The target is a putative eukaryotic Ran-binding protein 1, or possibly one domain of it: MADGKAENELMEIEEIAVSDGGAARFAPVEVKSGEEKYNIVWEETGKLLRFDEGENAWKERGQGMAKILQKKEDSGVYMFVFRREGVGKLAAQHYLLRGMTIKVHPQSEKALLWTAFKDYSDDEEGFPERFVLRFASKELADSGLKAFNDALSKTTT

The starting nanobody, numbered sequentially along its chain, is: QVQLQESGGGLVQAGGSLRLSCAASGTLDNFILLGWYRQAPGKEREFVAAIVSGFMTNYADSVKGRFTISRDNAKNTVYLQMNSLKPEDTAVYYCAVVFVTSGDRELYTYWGQGTQVTVSS

A model of the two together, with the target as the first chain:
């Protein structure tokens, strides 16, 4: 049976990633997620929402880990990744480009709001997507805002 | 695979107008961003305007209302109409296209050579 998810080789974490406790007796198999080419410059847990244009509504993408990544071999390339807790399924993946803006959500100081020019989490072609990332506190949201803006100021494009 | 060539730069008085063109050789299918950046002497390159995901336009705050980006698909050319020019618009203007490859999702950027715009007071 062929795996129809070939488009996920960069950012998908295989189900054999990092020990689940009982499976840790053997030497870990290194799983390439594509993140090994990047340094983590910021990370934080949160809840991700994405706007569904067809339903005109914000839909939960899940609770998980948000990261801003900087490419090791090209310091002017930054990418945002969000992986759901558990097996680490991608819920957001897009490059940070200078023309993007991010702001504190007008209804919540604990949340950030932005539009990705093209997000690849659902398919290979990518689409423009609007996101909200909700944090546990204002301080954590402020940290994320600073990290996003720092990356946007340093990205080549 | 993609080559970009800017034209239309020059010297113009403050308050004037200029239209930049960027002709592309090669395919522009499925780009993330196709647009313009600029760099003034001693400053970092900054975003100006772009067509995003094939059809949406996005502008830097400093140029909104004065600059208009457009595209002619038949000529494979993107334009930047610059009105109400100010001395602070003086810079080398670069055309760029940004892709992400399917499969490995690597980002690629192709740049033009740049065209000088000088706005005198």
């Amino acid at each position: 049976m062929a795996d129809g998810k070939a488009e996920n080789e960069l950012m998908e974490i295989e189900e054999i990633a990092v020990s689940d406790g009982g499976a840790a007796r053997f030497a870990p198999v290194e799983v390439k997620s594509g993140e090994e080419k990047y340094n983590i410059v910021w990370e934080e847990t949160g809840k991700l929402l994405r706007f569904d244009e067809g339903e005109n509504a914000w839909k939960e993408r899940g609770q998980g880990m948000a990261k801003i990544l900087q490419k090791k071999e090209d310091s002017g390339v930054y990418m945002f990744v969000f992986r759901r807790e558990g097996v680490g399924k991608l819920a957001a993946q897009h490059y940070l480009l200078r023309g993007m803006t991010i702001k504190v959500h007008p209804q919540s100081e604990k949340a950030l709001l932005w539009t990705a020019f093209k997000d690849y989490s659902d398919d290979e072609e990518g689409f423009p997507e609007r996101f909200v990332l909700r944090f546990a506190s204002k301080e954590l949201a402020d940290s994320g805002l600073k990290a996003f803006n720092d990356a946007l100021s340093k990205t080549t494009t | 695979q993609v080559q970009l060539q800017e034209s239309g730069g020059g010297l113009v008085q403050a308050g004037g107008s200029l239209r930049l063109s960027c002709a592309a050789s090669g395919t522009l299918d499925n780009f993330i961003l196709l647009g313009w950046y600029r760099q003034a002497p001693g400053k970092e390159r900054e975003f100006v305007a772009a067509i995003v995901s094939g059809f949406m336009t996005n502008y830097a705050d400093s140029v909104k209302g004065r600059f208009t980006i457009s595209r002619d698909n038949a000529k494979n050319t993107v334009y930047l109409q610059m009105n109400s020019l100010k001395p602070e618009d003086t810079a080398v203007y670069y055309c760029a296209v940004v892709f992400v490859t399917s499969g490995d999702r690597e980002l690629y950027t192709y740049w033009g050579q740049g065209t000088q715009v000088t706005v005198s007071s």

All structures and affinity changes here are predictions, with no experimental measurement behind them.

The first variant is Ile32→Phe + Glu106→Gln. In CDR1, Ile32 rests against target Lys118 and Tyr120, while Glu106 in CDR3 forms salt bridges with target Lys37 and Lys71. Predicted affinity decreases sharply, and the model cannot place the binder reliably. The ring may crowd its site, or the lost charge may matter.

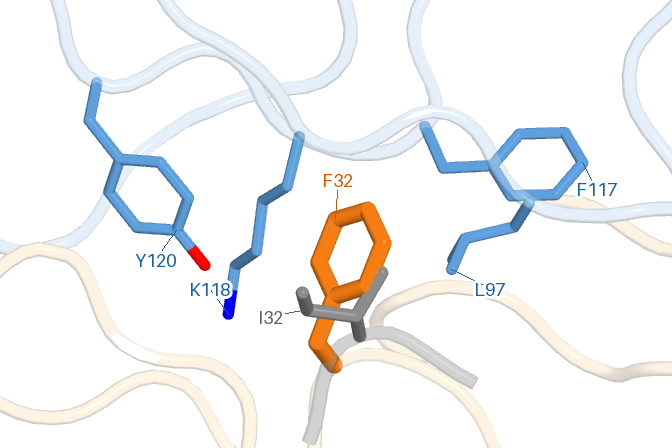
Ile32→Phe overlaid on the earlier pose near target Leu97, Phe117, Lys118 and Tyr120, with the old side chain gray, the new one orange and target residues blue. These views use one predicted model apiece and draw its polar contacts as dashes; the text goes by what most predictions agree on, which may be fewer bonds.

Ser53→Gly + Asn58→Ser alters CDR2, where Ser53 hydrogen-bonds to the backbone of target Phe117 and touches target Pro128, and Asn58 bonds to the backbone of target Gly99. A large decrease in predicted affinity follows. The binder shifts and both bonds disappear, probably because the smaller residues cannot reach their partners.

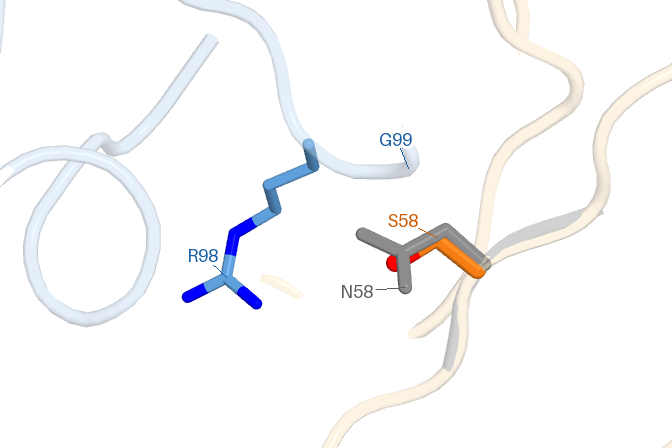
Asn58→Ser beside target Arg98 and Gly99, with the old binder overlaid on the new pose.

Val100→Ile + Asp104→Thr + Arg105→Ala + Thr109→Leu reworks CDR3. Val100 lies against target Tyr95 and Tyr120, Asp104 grazes target Glu9, Arg105 bonds to target Gln93, Tyr95 and Tyr120, and Thr109 meets target Thr157. Predicted affinity decreases. In a shifted pose, Ile100 keeps its packing and Thr104 gains a backbone bond to target Glu9, but Leu109 hardly reaches the target. Ala105 loses the bonds to target Gln93 and Tyr120, which may outweigh the gain.

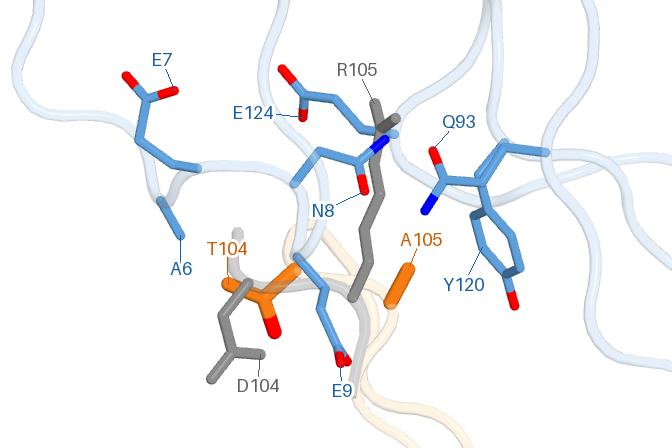
Arg105→Ala and Asp104→Thr with target residues Ala6 to Glu9, Gln93, Tyr120 and Glu124.

Next comes Phe31→Gly + Ile32→Asp. The backbone of Phe31 bonds to target Lys118, beside the packing made by Ile32. Here predicted affinity decreases steeply. The pose moves, Gly31 loses the bond and Asp32 finds no stable partner. A carboxylate likely suits this partly hydrophobic patch poorly, and glycine may loosen the loop.

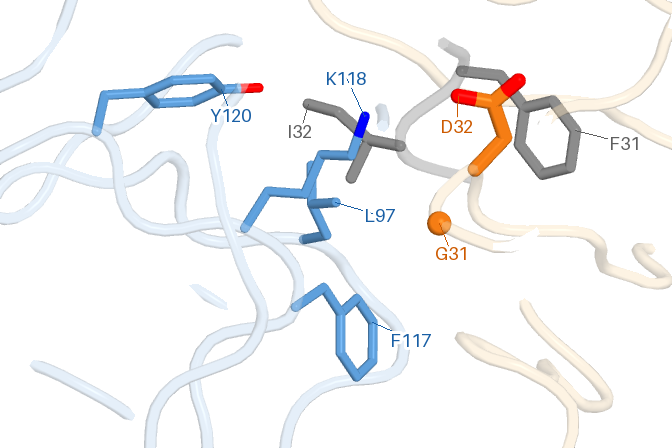
Ile32→Asp and Phe31→Gly near target Leu97, Phe117, Lys118 and Tyr120.

Asn58→Thr + Asp104→Thr changes the residue bonded to target Gly99 and the one grazing target Glu9. Predicted affinity increases, making this the working design. Thr58 preserves its bond, and Thr104 again pairs backbone to backbone with target Glu9. Removing an acid next to an acidic stretch plausibly helps, although the substitutions are not tested separately. The binder meanwhile loses the Ser53 hydrogen bond and the Glu106 salt bridge to target Lys71.

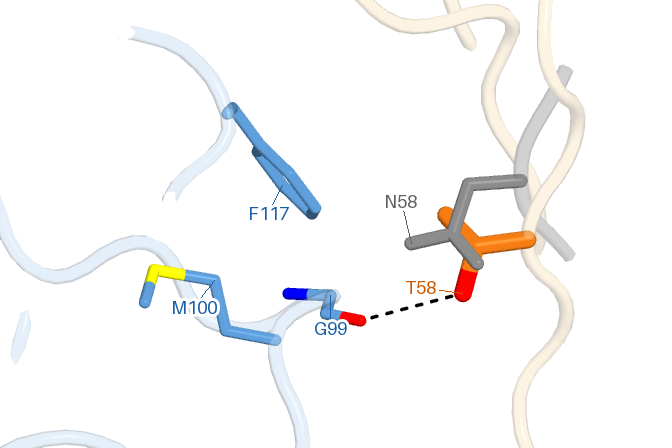
Asn58→Thr beside target Gly99, Met100 and Phe117.

Leu33→Val + Leu107→Gly trims two leucines, the first touching target Leu97 and Phe117, the second target Tyr95. The result is a large decrease in predicted affinity, with no dependable binding pose. Both substitutions probably leave hydrophobic surface uncovered.

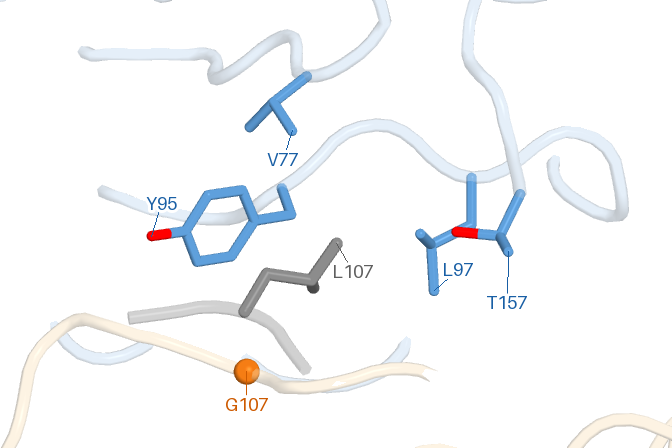
Leu107→Gly overlaid on the earlier pose, with target Val77, Tyr95, Leu97 and Thr157.

Phe31→Tyr + Ser53→Phe + Gly103→His + Thr104→Tyr places rings in all three loops. Phe31 grazes target Lys118 and Ser53 leans on it, Gly103 skims target Asn8 and Glu124, and Thr104 bonds to target Glu9. Predicted affinity decreases greatly, and the complex is too uncertain to read contacts from. Added bulk is a possible cause, but no single position can be blamed.

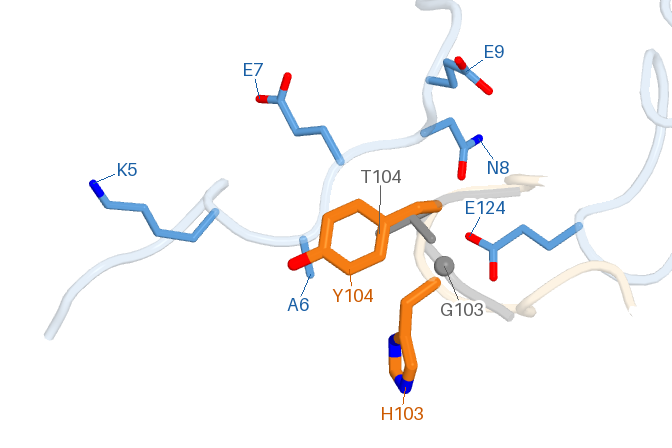
Thr104→Tyr and Gly103→His near target residues Lys5 to Glu9 and Glu124.

In Val52→Thr + Thr109→Ser, the outgoing residues touch target Phe117 and Thr157, respectively. With this pair predicted affinity increases, and it becomes the working design. Thr52, shaped much like valine, stays against target Phe117, while Ser109 keeps only a faint contact. Elsewhere, binder Val98 gains target Leu97 and binder Leu107 gains target Val77, though other contacts lapse. The benefit may be indirect, since the substituted residues' own contacts do not explain it.

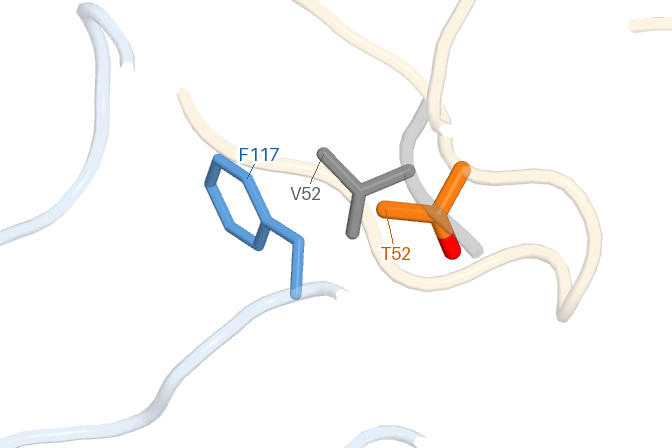
Val52→Thr against target Phe117.

Phe99→Lys + Glu106→Asp replaces a residue with no lasting target contact and an acid now sitting near the like charge of target Glu9. Predicted affinity decreases. Lys99 also finds no partner, Asp106 only brushes target Glu7, Glu9 and Tyr95, and framework contacts with target Thr157 are lost. Phe99 might support the shape of CDR3, but the contacts leave the cause open.

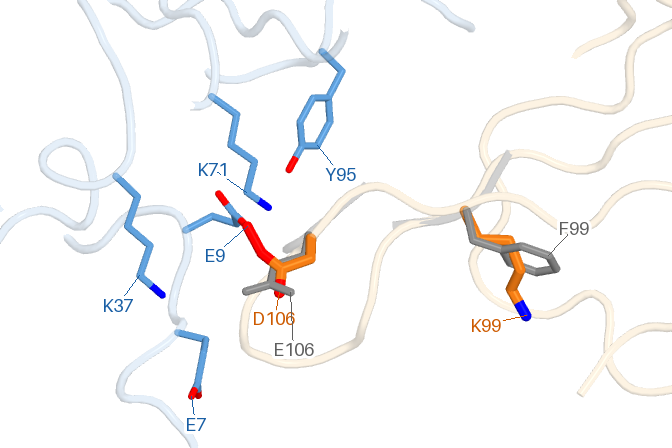
Glu106→Asp and Phe99→Lys with target Glu7, Glu9, Lys37, Lys71 and Tyr95.

Val98→Thr + Val100→Ala acts on the valines covering target Leu97 and Thr157 (Val98) and target Tyr95 and Tyr120 (Val100). The decrease in predicted affinity is large. The binder adopts a different pose, with Thr98 disengaged and Ala100 just reaching target Ile13. This suggests that the valines' hydrophobic packing helps set the orientation.

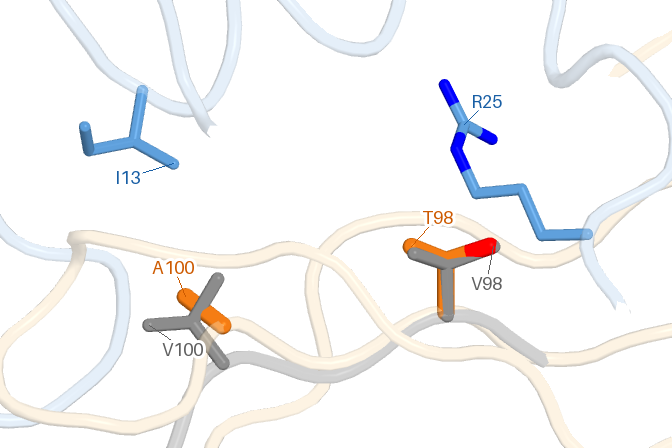
Val100→Ala and Val98→Thr near target Ile13 and Arg25, with the old binder overlaid on the new pose.

Thr58→Asn + Thr104→Tyr revisits the threonines bonded to target Gly99 and Glu9. Relative to the working design, predicted affinity decreases. Asn58 makes the same contacts as threonine, whereas Tyr104 loses its hold on the target. Position 104 is thus the likelier cause, perhaps because a large ring hinders close backbone pairing.

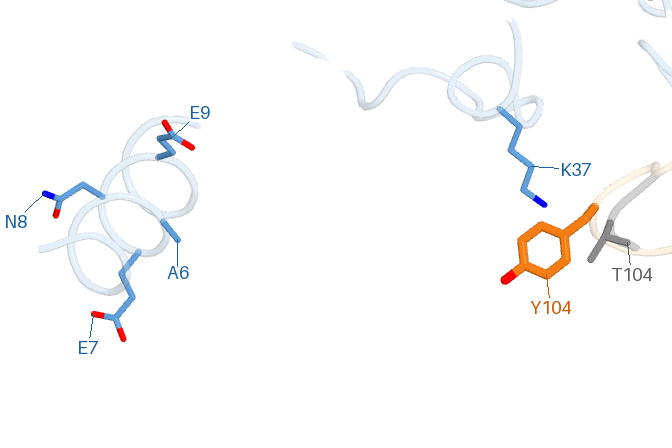
Thr104→Tyr near target residues Ala6 to Glu9 and Lys37.

Ile32→Phe + Val100→Leu enlarges two hydrophobic residues. Ile32 currently touches target Leu97 and Lys118, and Val100 target Tyr95 and Tyr120. Predicted affinity decreases markedly, and no credible pose emerges. Phe32 has now appeared twice with this result, hinting at limited room, though both times another substitution accompanies it.

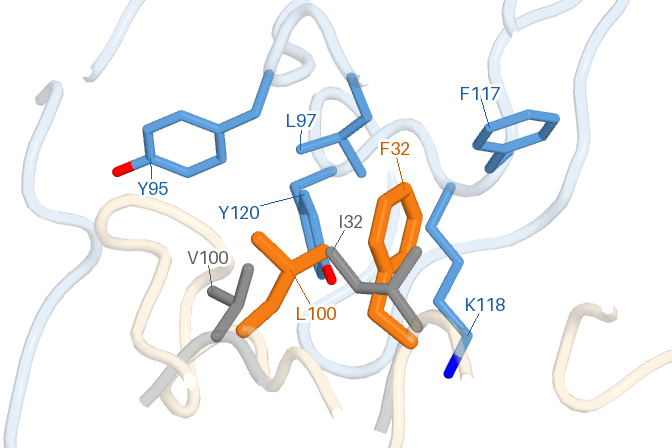
Ile32→Phe and Val100→Leu overlaid on the earlier pose, with target Tyr95, Leu97, Phe117, Lys118 and Tyr120.

Asn30→Lys + Leu107→His pairs a peripheral position with a central one. Asn30 skims target Lys118 and Glu125, while Leu107 nestles among target Val77, Tyr95 and Leu97 and bonds to Tyr95 through its backbone. Again predicted affinity decreases sharply, leaving the binder's placement unresolved. A polar ring probably fits the leucine's nonpolar site badly.

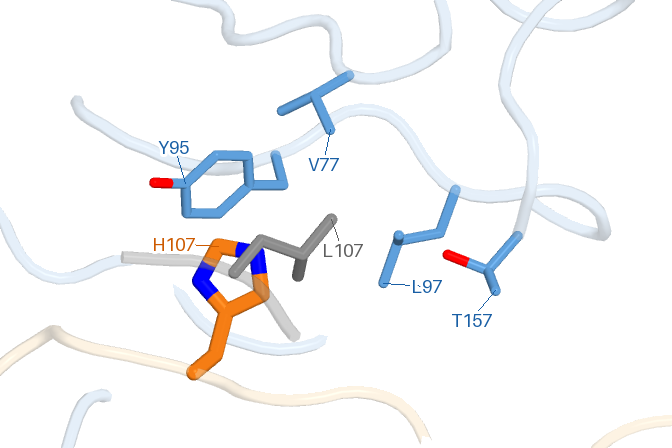
Leu107→His overlaid on the earlier pose among target Val77, Tyr95, Leu97 and Thr157.

The next variant is Asn30→Ser + Leu33→Arg + Val100→Glu + Ser102→Glu. Asn30 and Ser102 make little or no contact, while Leu33 covers target Leu97 and Phe117, and Val100 target Tyr95 and Tyr120. It brings a steep decrease in predicted affinity and no trustworthy complex. The likeliest cost is burying charge at positions 33 and 100.

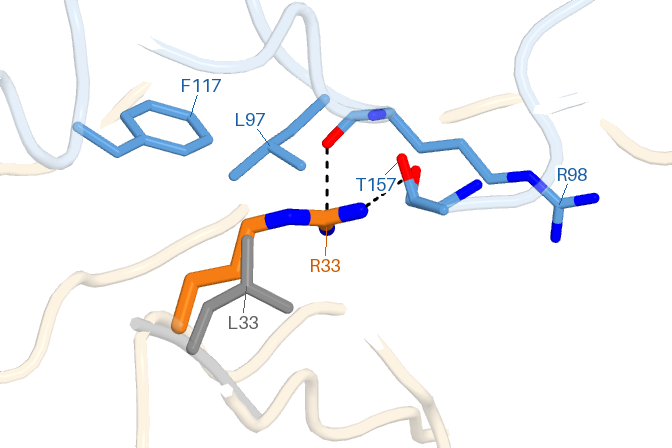
Leu33→Arg near target Leu97, Arg98, Phe117 and Thr157.

Phe31→Asn + Thr52→Leu changes residues that bond to target Lys118 through the backbone and rest on target Phe117, respectively. Predicted affinity decreases greatly, and the model does not settle on a pose. Leucine may be too long where valine and threonine fit, or CDR1 may need a hydrophobic residue at 31.

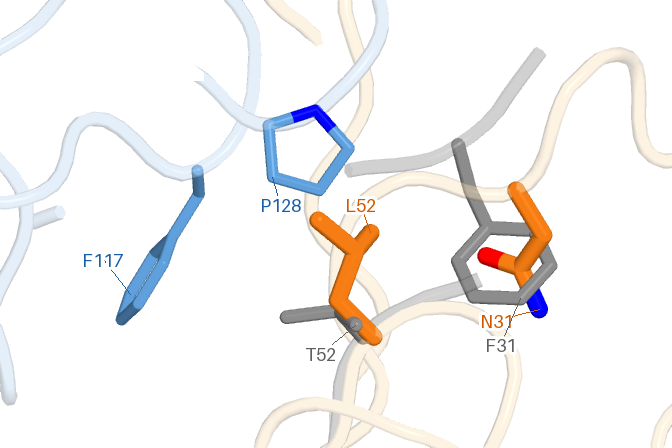
Thr52→Leu and Phe31→Asn near target Phe117 and Pro128.

Phe31→Ile + Leu33→Tyr + Thr57→Leu + Glu106→Asp spans all three loops. Phe31 bonds to target Lys118, Leu33 covers target Leu97 and Phe117, Thr57 has no stable contact, and Glu106 lies near target Glu9. Predicted affinity increases, and this becomes the working design. Ile31 keeps the backbone bond, and Leu57 stays off the target. Tyr33 retains the packing and adds a bond to the backbone of target Thr157. Asp106 now lies along target residues Ala6 to Asn8, bonding to the backbone of Ala6 and Asn8. These new bonds may explain the gain, but Asp106 made none alongside Lys99, so its value appears to depend on context.

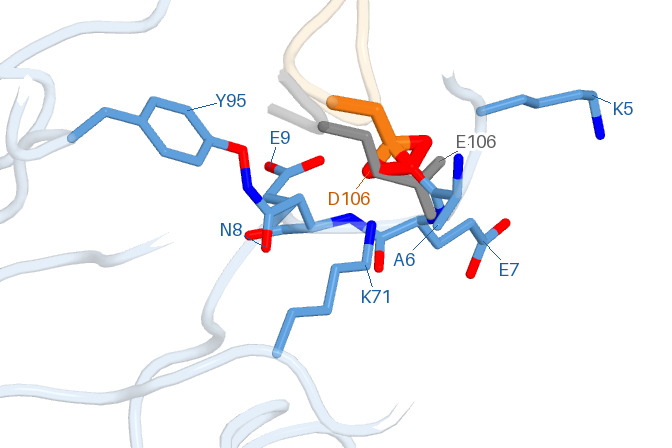
Glu106→Asp with target residues Lys5 to Glu9, Lys71 and Tyr95.

This last variant is the best overall, with a confidently modelled interface and a large increase in predicted affinity over the start. It carries Phe31→Ile + Leu33→Tyr + Val52→Thr + Thr57→Leu + Asn58→Thr + Asp104→Thr + Glu106→Asp + Thr109→Ser.

Its sequence is: QVQLQESGGGLVQAGGSLRLSCAASGTLDNIIYLGWYRQAPGKEREFVAAITSGFMLTYADSVKGRFTISRDNAKNTVYLQMNSLKPEDTAVYYCAVVFVTSGTRDLYSYWGQGTQVTVSS

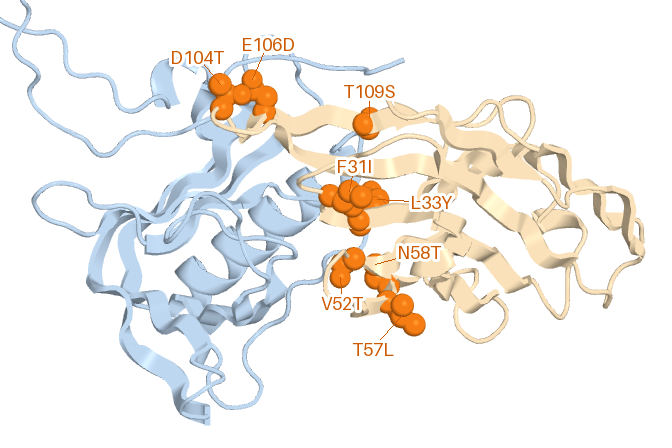
The whole final complex, with the target pale blue, the binder pale orange and side chains that differ from the start as orange spheres.

The predictions favor a binder that covers target Tyr95, Leu97, Phe117 and Tyr120 with closely fitted hydrophobic side chains: Ile32, Val100 and Leu107, with Val98 nearby and a tyrosine at 33 that both packs and hydrogen-bonds. Compact threonines suit binder position 52, against target Phe117, and position 58, at the backbone of target Gly99. Framework Tyr37 and Phe47 rest on target Arg98.

Around this core, the favored contacts are largely hydrogen bonds involving backbone. Binder Ile31 holds target Lys118, Arg105 reaches target Tyr95 and Asp123, and Thr104, Asp106 and Tyr108 follow the target's N-terminal segment. The starting salt bridges appear dispensable.

The predictions argue against charge or smaller side chains in the hydrophobic core, against Phe32, Leu52, Tyr104 and His107, and against stripping the hydrogen-bonding groups from CDR2 or Arg105. Every variant combines substitutions, so these preferences for individual positions remain inferences.